Client: How does a nanobody grip a surface that mixes charged helices with a partly hydrophobic strand? My target is a bacterial nucleotidyltransferase domain-containing protein.

Target: MTRLDKEAIKKDVVRCLAGAEEINRIVVFGSFLTSDDPNDIDVAIFQGSKTRYLDLAMKYRKMLHPVLRKIAVDVIPIRPEPNRSFFLGEIEAGEVIYER

Starting nanobody: QVQLQESGGGLVQAGGSLRLSCAASGSVRRIIIADWDRQAPGKQRELVATIYITGTTVYADSVKGRFTISRDNAKNTVYLQMNSLKPEDTAVYYCNAFIRLGDGSNNNYWGQGTQVTVSS

Backbone model:
């Protein structure tokens, strides 16, 4: 997968999700950023809705259907909270591709 | 209604510089992603540069170090500063932008292109 192929996928993620008003930030993280041949793209979606986690995950995965044609997508909806975990540490090292 | 208008193209000698502008007019709230693409006669269109709403920039290898993409949010305008121009940079340059409109919706727009010709 070329560098420009990765950029096209990142742009598609932004285009698909930008219509969801609750989204404040989108972060790509994990092996998509470092591998020459990634198996999937990990997408953390920071948002402020009161919608249940699983409903948000289903909503965003459906919105990302055009990206799923190109690569497997893992979506992680996040409501920002002060407490952090190791998993959030990997997301903090990711690439921010969208901010409100 | 949004329109993108490119300007700043023209004829320049090799080693020279040009600055392209892409002005978005209409009910523009924010440019989310902007690209400069180019197409030379008989060739496929290629990406030249991208700027994200975050300020992150990406360049094609053929222009890295010579071209700079930038934006002015107050003017809803995206620029491409092109330095150390080479004959192989000769092409029609197109602006493409993913834009949030005043009503909150998002859409993608293309400009009509501006010719850049680099003579040796």
């Amino acid at each position: 997968m070329t560098r420009l192929d990765k950029e096209a996928i990142k742009k598609d993620v932004v285009r698909c999700l930008a219509g969801a008003e609750e989204i404040n930030r989108i972060v790509v993280f994990g092996s998509f950023l470092t591998s020459d041949d990634p198996n999937d793209i990990d997408v953390a979606i920071f948002q402020g809705s009161k919608t249940r986690y699983l409903d948000l995950a289903m909503k965003y995965r459906k919105m990302l259907h055009p990206v799923l044609r190109k690569i497997a997508v893992d979506v992680i909806p996040i409501r920002p909270e002060p407490n952090r975990s190791f998993f959030l540490g990997e997301i903090e090292a990711g690439e921010v591709i969208y901010e409100r | 209604q949004v329109q993108l208008q490119e300007s700043g193209g023209g004829l320049v000698q090799a080693g020279g510089s040009l600055r392209l502008s892409c002005a978005a007019s209409g009910s523009v709230r924010r440019i989310i992603i902007a690209d400069w693409d180019r197409q030379a006669p008989g060739k496929q269109r290629e990406l030249v540069a991208t700027i994200y709403i975050t300020g992150t920039t990406v360049y094609a290898d053929s222009v890295k170090g010579r071209f700079t993409i930038s934006r002015d949010n107050a003017k809803n305008t995206v620029y491409l500063q092109m330095n150390s121009l080479k004959p192989e940079d000769t092409a029609v340059y197109y602006c493409n932008a993913f834009i949030r409109l005043g009503d909150g919706s998002n859409n993608n727009y293309w400009g009509q292109g501006t010719q850049v010709t680099v003579s040796s």

Consultant: It must pair charges while fitting against nonpolar groups. The target's helices present R3, E7, K11 and R15, and its strand runs from E95 to E99. Nothing here is measured: structures and binding effects alike are model predictions. Numbering is sequential along each chain, not by an antibody scheme. Each round is compared with the reference, the best design so far.

Client: What about I53L? This CDR2 isoleucine rests on target Y98.

Consultant: It is a much poorer predicted binder, with no reliable placement on the target. Leucine is equally hydrophobic, so branching may matter.

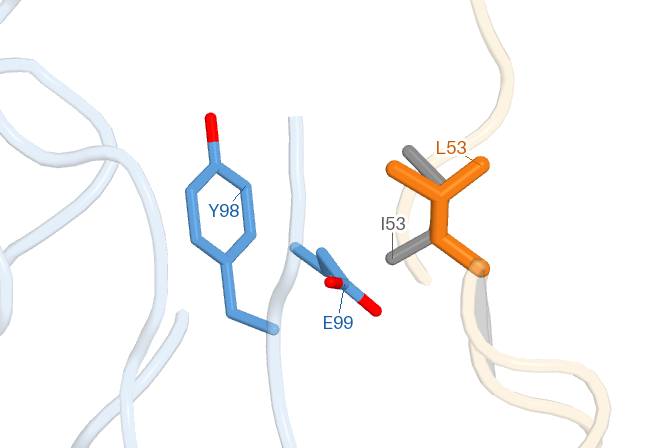
I53L near target Y98 and E99, with the old side chain gray, the new one orange and target residues blue. Dashes in these pictures mark polar contacts in a single prediction; the text follows the consensus of the predictions, so the two can differ.

Client: And I53Y, against that same ring?

Consultant: A large predicted loss, again without a credible binding mode. This spot seems to need a particular shape that tyrosine lacks.

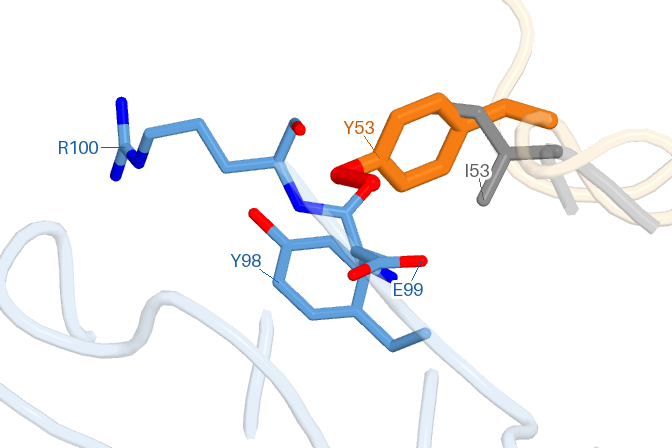
I53Y near target Y98, E99 and R100.

Client: V58, also in CDR2, lies against target E7. What does V58L do?

Consultant: It is predicted to diminish binding sharply. Leucine still touches E7, so the contacts leave the drop unexplained.

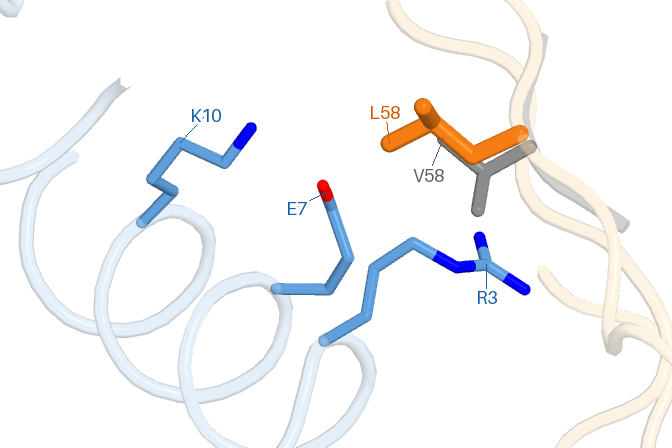
V58L near target R3, E7 and K10.

Client: How about N106Y in CDR3, where asparagine grazes target A18 and G19?

Consultant: That is predicted to be very harmful, and the complex becomes uncertain. A large ring may not suit this helix end.

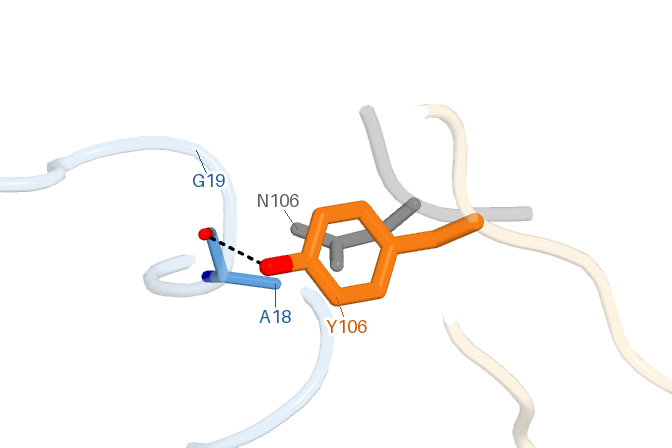
N106Y near target A18 and G19.

Client: T56 in CDR2 only brushes target E95 and V96. And T56R?

Consultant: A predicted gain, making this the reference. Arginine packs against target E95 and forms salt bridges with it and E7. Reaching these acids probably outweighs the nearby positive charge of target K10.

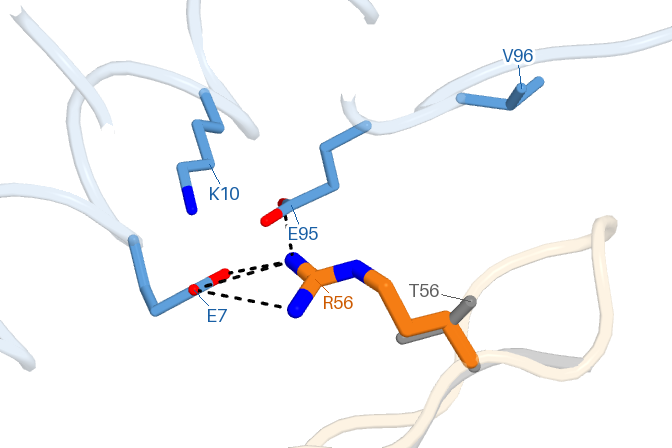
T56R near target E7, K10, E95 and V96.

Client: What of T54I+F98W+N108D? T54 lies along target V96, Y98 and E99, F98 covers target R15 and A18, and N108 skims R15.

Consultant: The variant is a far poorer predicted binder. It has no trustworthy pose, and the three replacements cannot be judged separately.

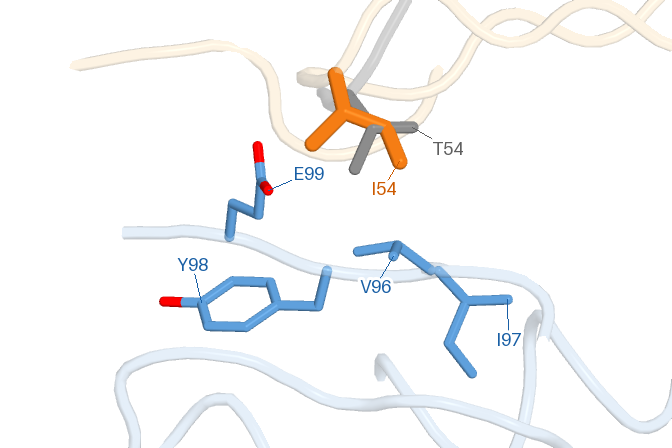
T54I, with the variant overlaid on the earlier design's pose, near target V96, I97, Y98 and E99.

Client: And L101R+G102S+N108D, all in CDR3? Only N108 touches the target, faintly, at R15.

Consultant: Together they are predicted to boost binding, and all three enter the reference. D108 packs against target R15 and forms a salt bridge, while R101 and S102 make no lasting contact. The charge pair is a plausible cause, though this round does not isolate it.

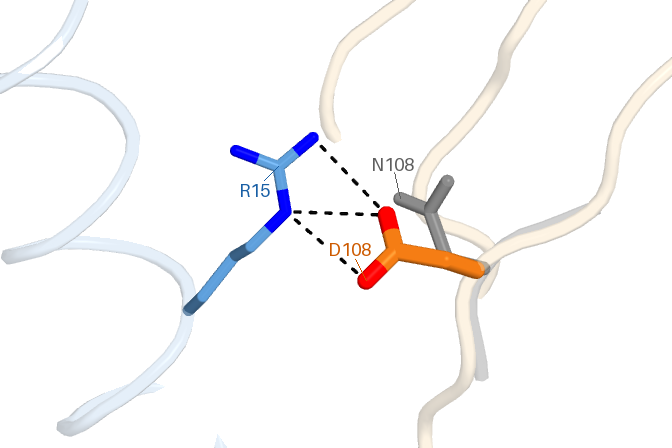
N108D near target R15.

Client: Take Y52Q+F98M+R100I. Y52 hydrogen-bonds to target E7 and packs on K11 and I97, and F98 covers target R15 and A18. Binder R100, close to the target's own R100, hydrogen-bonds to target Y98 and the A18 backbone.

Consultant: The predicted loss is large, with no dependable docking. Removing two rings and a hydrogen-bonding arginine at once probably strips away too much.

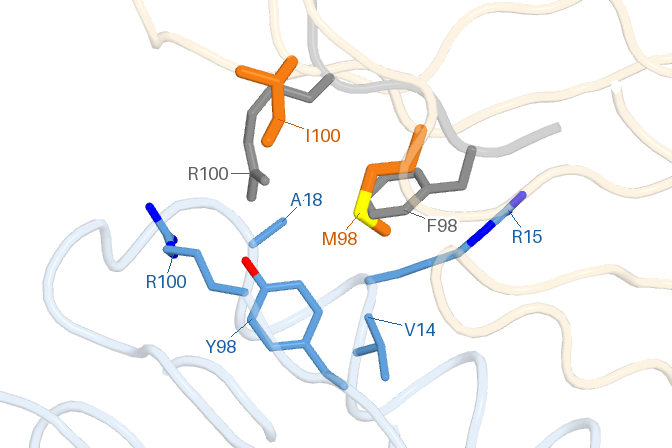
F98M and R100I near target V14, R15, A18, Y98 and R100.

Client: What does D108S do, given that aspartate pairs with target R15?

Consultant: It is predicted to be harmful. Serine makes no stable contact, which supports a real contribution from the salt bridge.

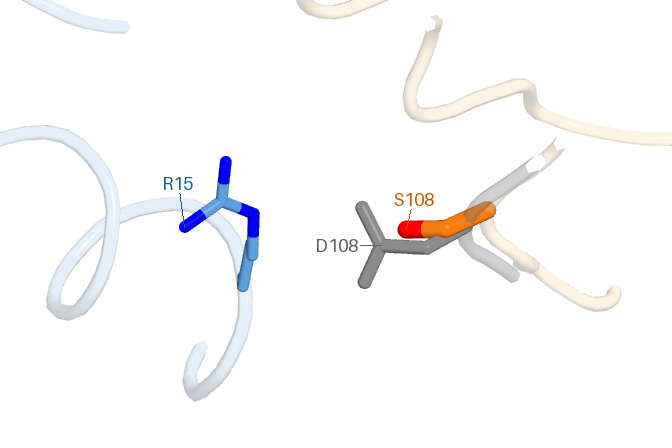
D108S near target R15.

Client: In the reference, R56 packs on target E95 and pairs with its charge. And R56H?

Consultant: It is a poorer predicted binder. Histidine keeps the packing and hydrogen-bonds to E95. Binder L47 also gains contact with target L4, and binder T54 bonds to the target's V96 backbone. These apparently cannot make up for the salt bridge.

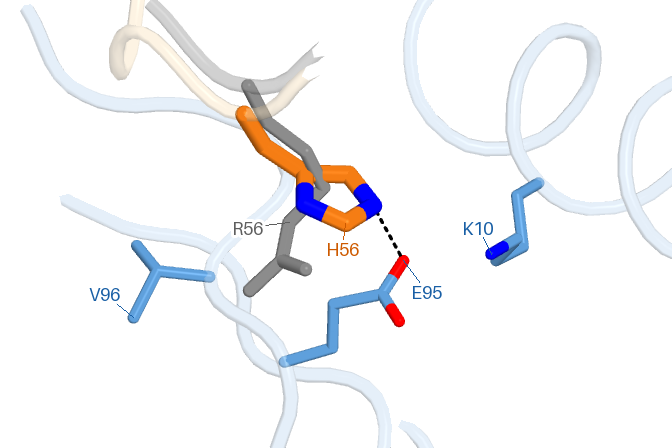
R56H near target K10, E95 and V96.

Client: Consider D35N+T50L+V58I. D35 in CDR1 forms a salt bridge with target K11, T50 hydrogen-bonds to and packs on that lysine, and V58 meets target E7.

Consultant: This is predicted to diminish binding greatly. N35 offers K11 a neutral hydrogen bond and L50 only packing. I58 still meets E7, but binder Y52 loses its bond to E7, and binder T54 leaves target V96. The lysine probably prefers charged and polar partners, though blame may be shared.

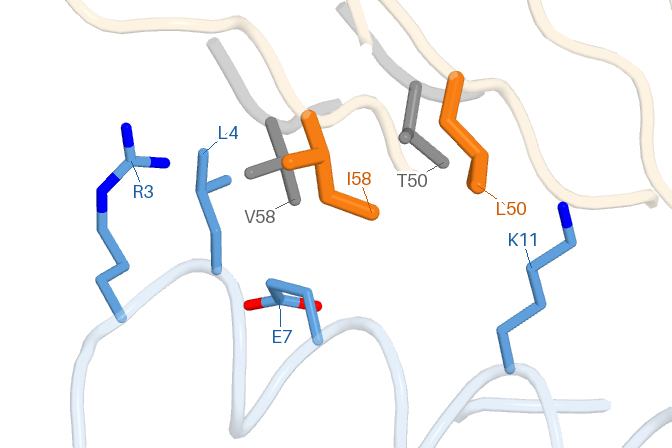
V58I and T50L near target R3, L4, E7 and K11.

Client: And V58A+S102R+D108N? V58 touches target E7, S102 has no regular partner, and D108 pairs with target R15.

Consultant: A large predicted loss. A58 still reaches E7, R102 finds no partner, and N108 hardly meets R15. The missing salt bridge likely contributes, but serine at 108 cost less, so the other replacements may matter too.

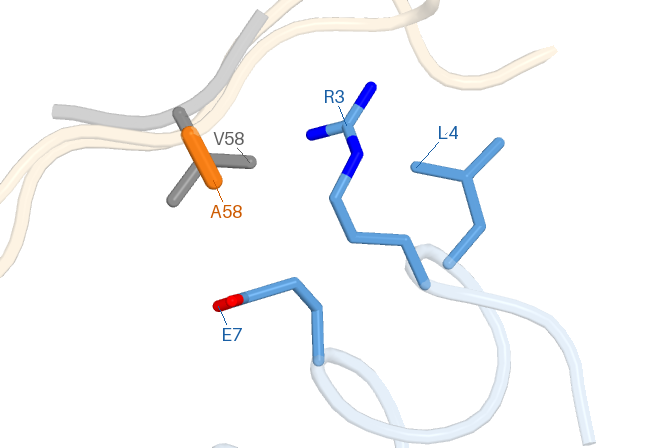
V58A near target R3, L4 and E7.

Client: What about I32N+Y52F+T54I? I32 in CDR1 leans on target Y98, Y52 bonds to target E7 while touching K11 and I97, and T54 follows the strand.

Consultant: It is a much poorer predicted binder. N32 loses the ring, and F52 keeps only K11, although I54 adds target I97. Binder R30 takes over the bond to Y98 from binder R100, which now pairs with target E21, and binder N106 packs on target A18. The lost packing and hydroxyl may outweigh these new contacts.

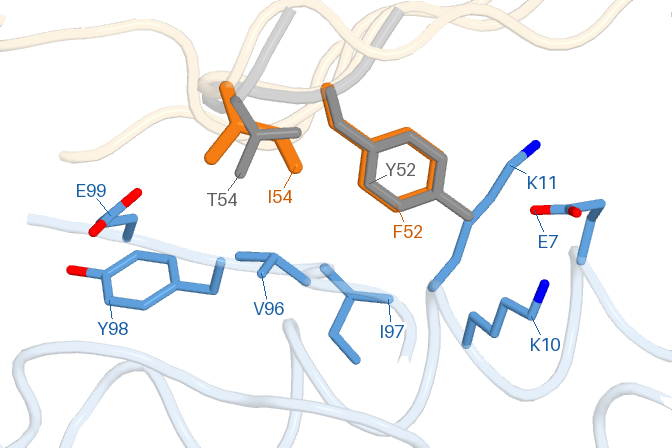
T54I and Y52F near target E7, K10, K11, V96, I97, Y98 and E99.

Client: And S102R+N106F+D108N? S102 is free, N106 now hydrogen-bonds to the target's A18 backbone, and D108 pairs with target R15.

Consultant: The set is predicted to be very harmful. R102 stays unpartnered, F106 packs on target A18 and G19, and N108 merely grazes R15. Binder R100 trades its bonds to A18 and target Y98 for a salt bridge with target E21. CDR3 seems to lose several polar anchors together.

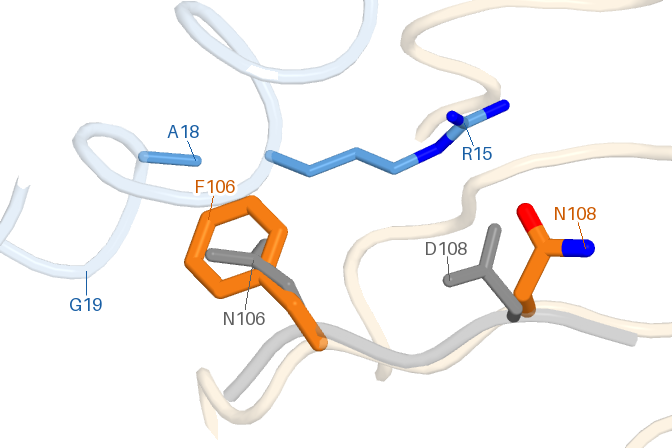
N106F and D108N near target R15, A18 and G19.

Client: How does R29S+R56T+R101G fare? Of these arginines, only R56 steadily engages the target, at E95.

Consultant: It is a predicted loss. S29 and G101 stay unengaged, and T56 just brushes target E95 and V96. Binder T54 gains contacts with target V96 and I97, while binder R100 loses its bond to target Y98. As with histidine, the missing E95 salt bridge is the likeliest reason.

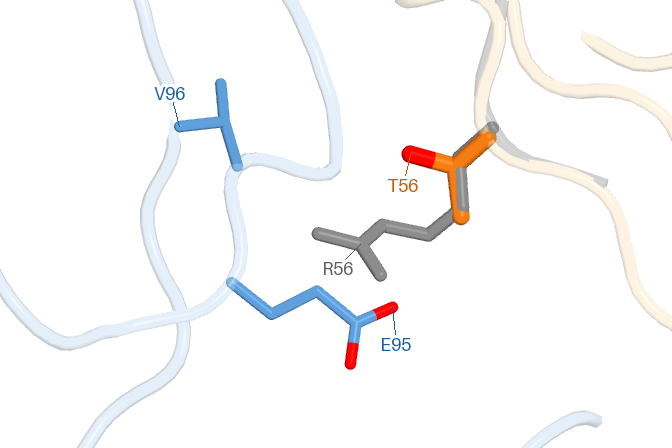
R56T near target E95 and V96.

Client: And N106I alone, replacing the residue that bonds to the target's A18 backbone?

Consultant: It is predicted to diminish binding severely. Isoleucine packs on A18, but its side chain cannot hydrogen-bond. Binder T54, F98 and D108 also lose packing on target V96, A18 and R15, respectively. With the tyrosine and phenylalanine results, this suggests a need for something small and polar.

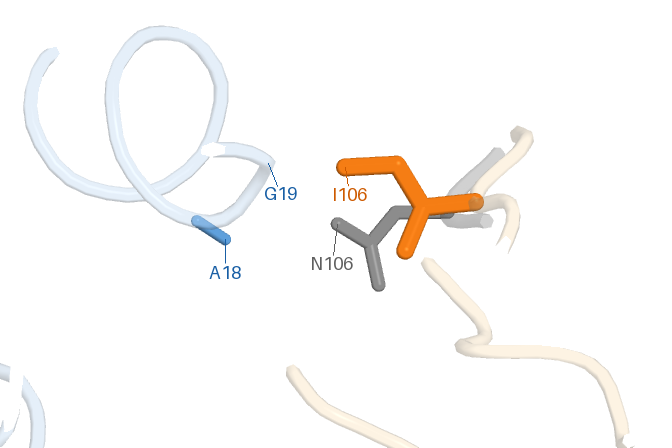
N106I near target A18 and G19.

Client: What of I33V+I53T+F98Y? I33 touches target K11 and V14, I53 target Y98, and F98 target R15 and A18.

Consultant: The variant is a far poorer predicted binder. V33 loses V14, and T53 hardly reaches target Y98 and E99. The new tyrosine packs on R15 and bonds to its backbone but leaves A18, which binder I32 picks up. Binder T50 also lets go of K11, and binder Y52 loses its bond to target E7. Looser hydrophobic packing may be unsettling the polar contacts.

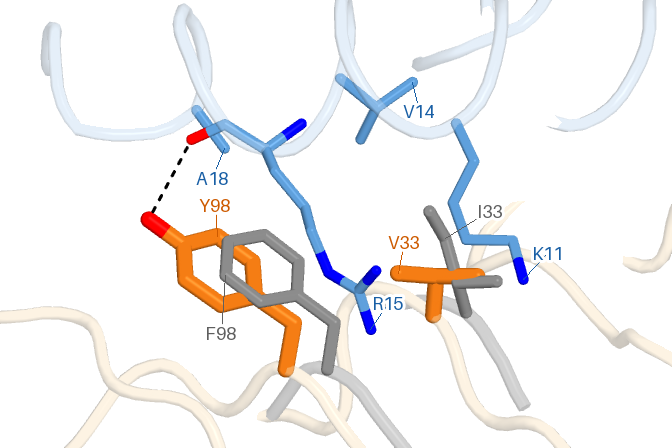
F98Y and I33V near target K11, V14, R15 and A18.

Client: Which design comes out best?

Consultant: The one carrying T56R+L101R+G102S+N108D. It is a far better predicted binder than the start, with a confidently modelled interface.

Final nanobody: QVQLQESGGGLVQAGGSLRLSCAASGSVRRIIIADWDRQAPGKQRELVATIYITGRTVYADSVKGRFTISRDNAKNTVYLQMNSLKPEDTAVYYCNAFIRRSDGSNNDYWGQGTQVTVSS

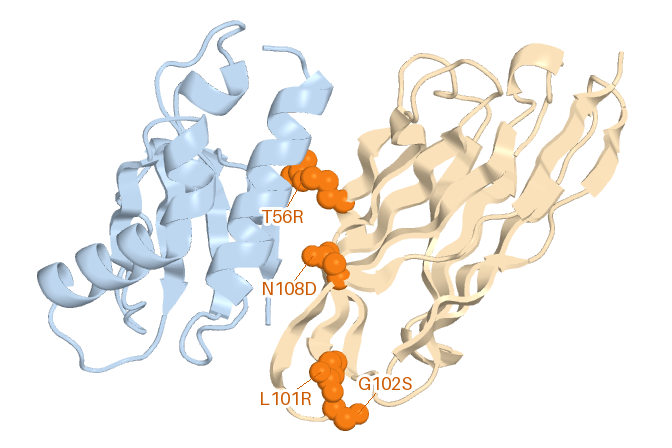
The final complex, with the target pale blue, the binder pale orange and side chains that differ from the start as orange spheres.

Client: So what does this target want from a binder?

Consultant: The predictions favor complementary charges around a closely fitted center. The clearest cases are binder R56 for target E95 and binder D108 for target R15. Single replacements also favor β-branched I53 against target Y98, V58 against target E7, and small, polar N106 at the target's A18 backbone.

Other positions changed only in groups, so their case is weaker. There the predictions favor D35 and T50 around target K11, the Y52 hydroxyl for target E7, T54 along the strand, and binder R100 for hydrogen bonds. Hydrophobic I32, I33 and F98 cover target Y98, V14 and A18, respectively. Binder Y59 and D61 hold target R3 but were never varied.

The predictions argue against neutralizing the charge pairs, reshaping 53 or 58 even conservatively, and putting bulky or hydrophobic side chains at 106.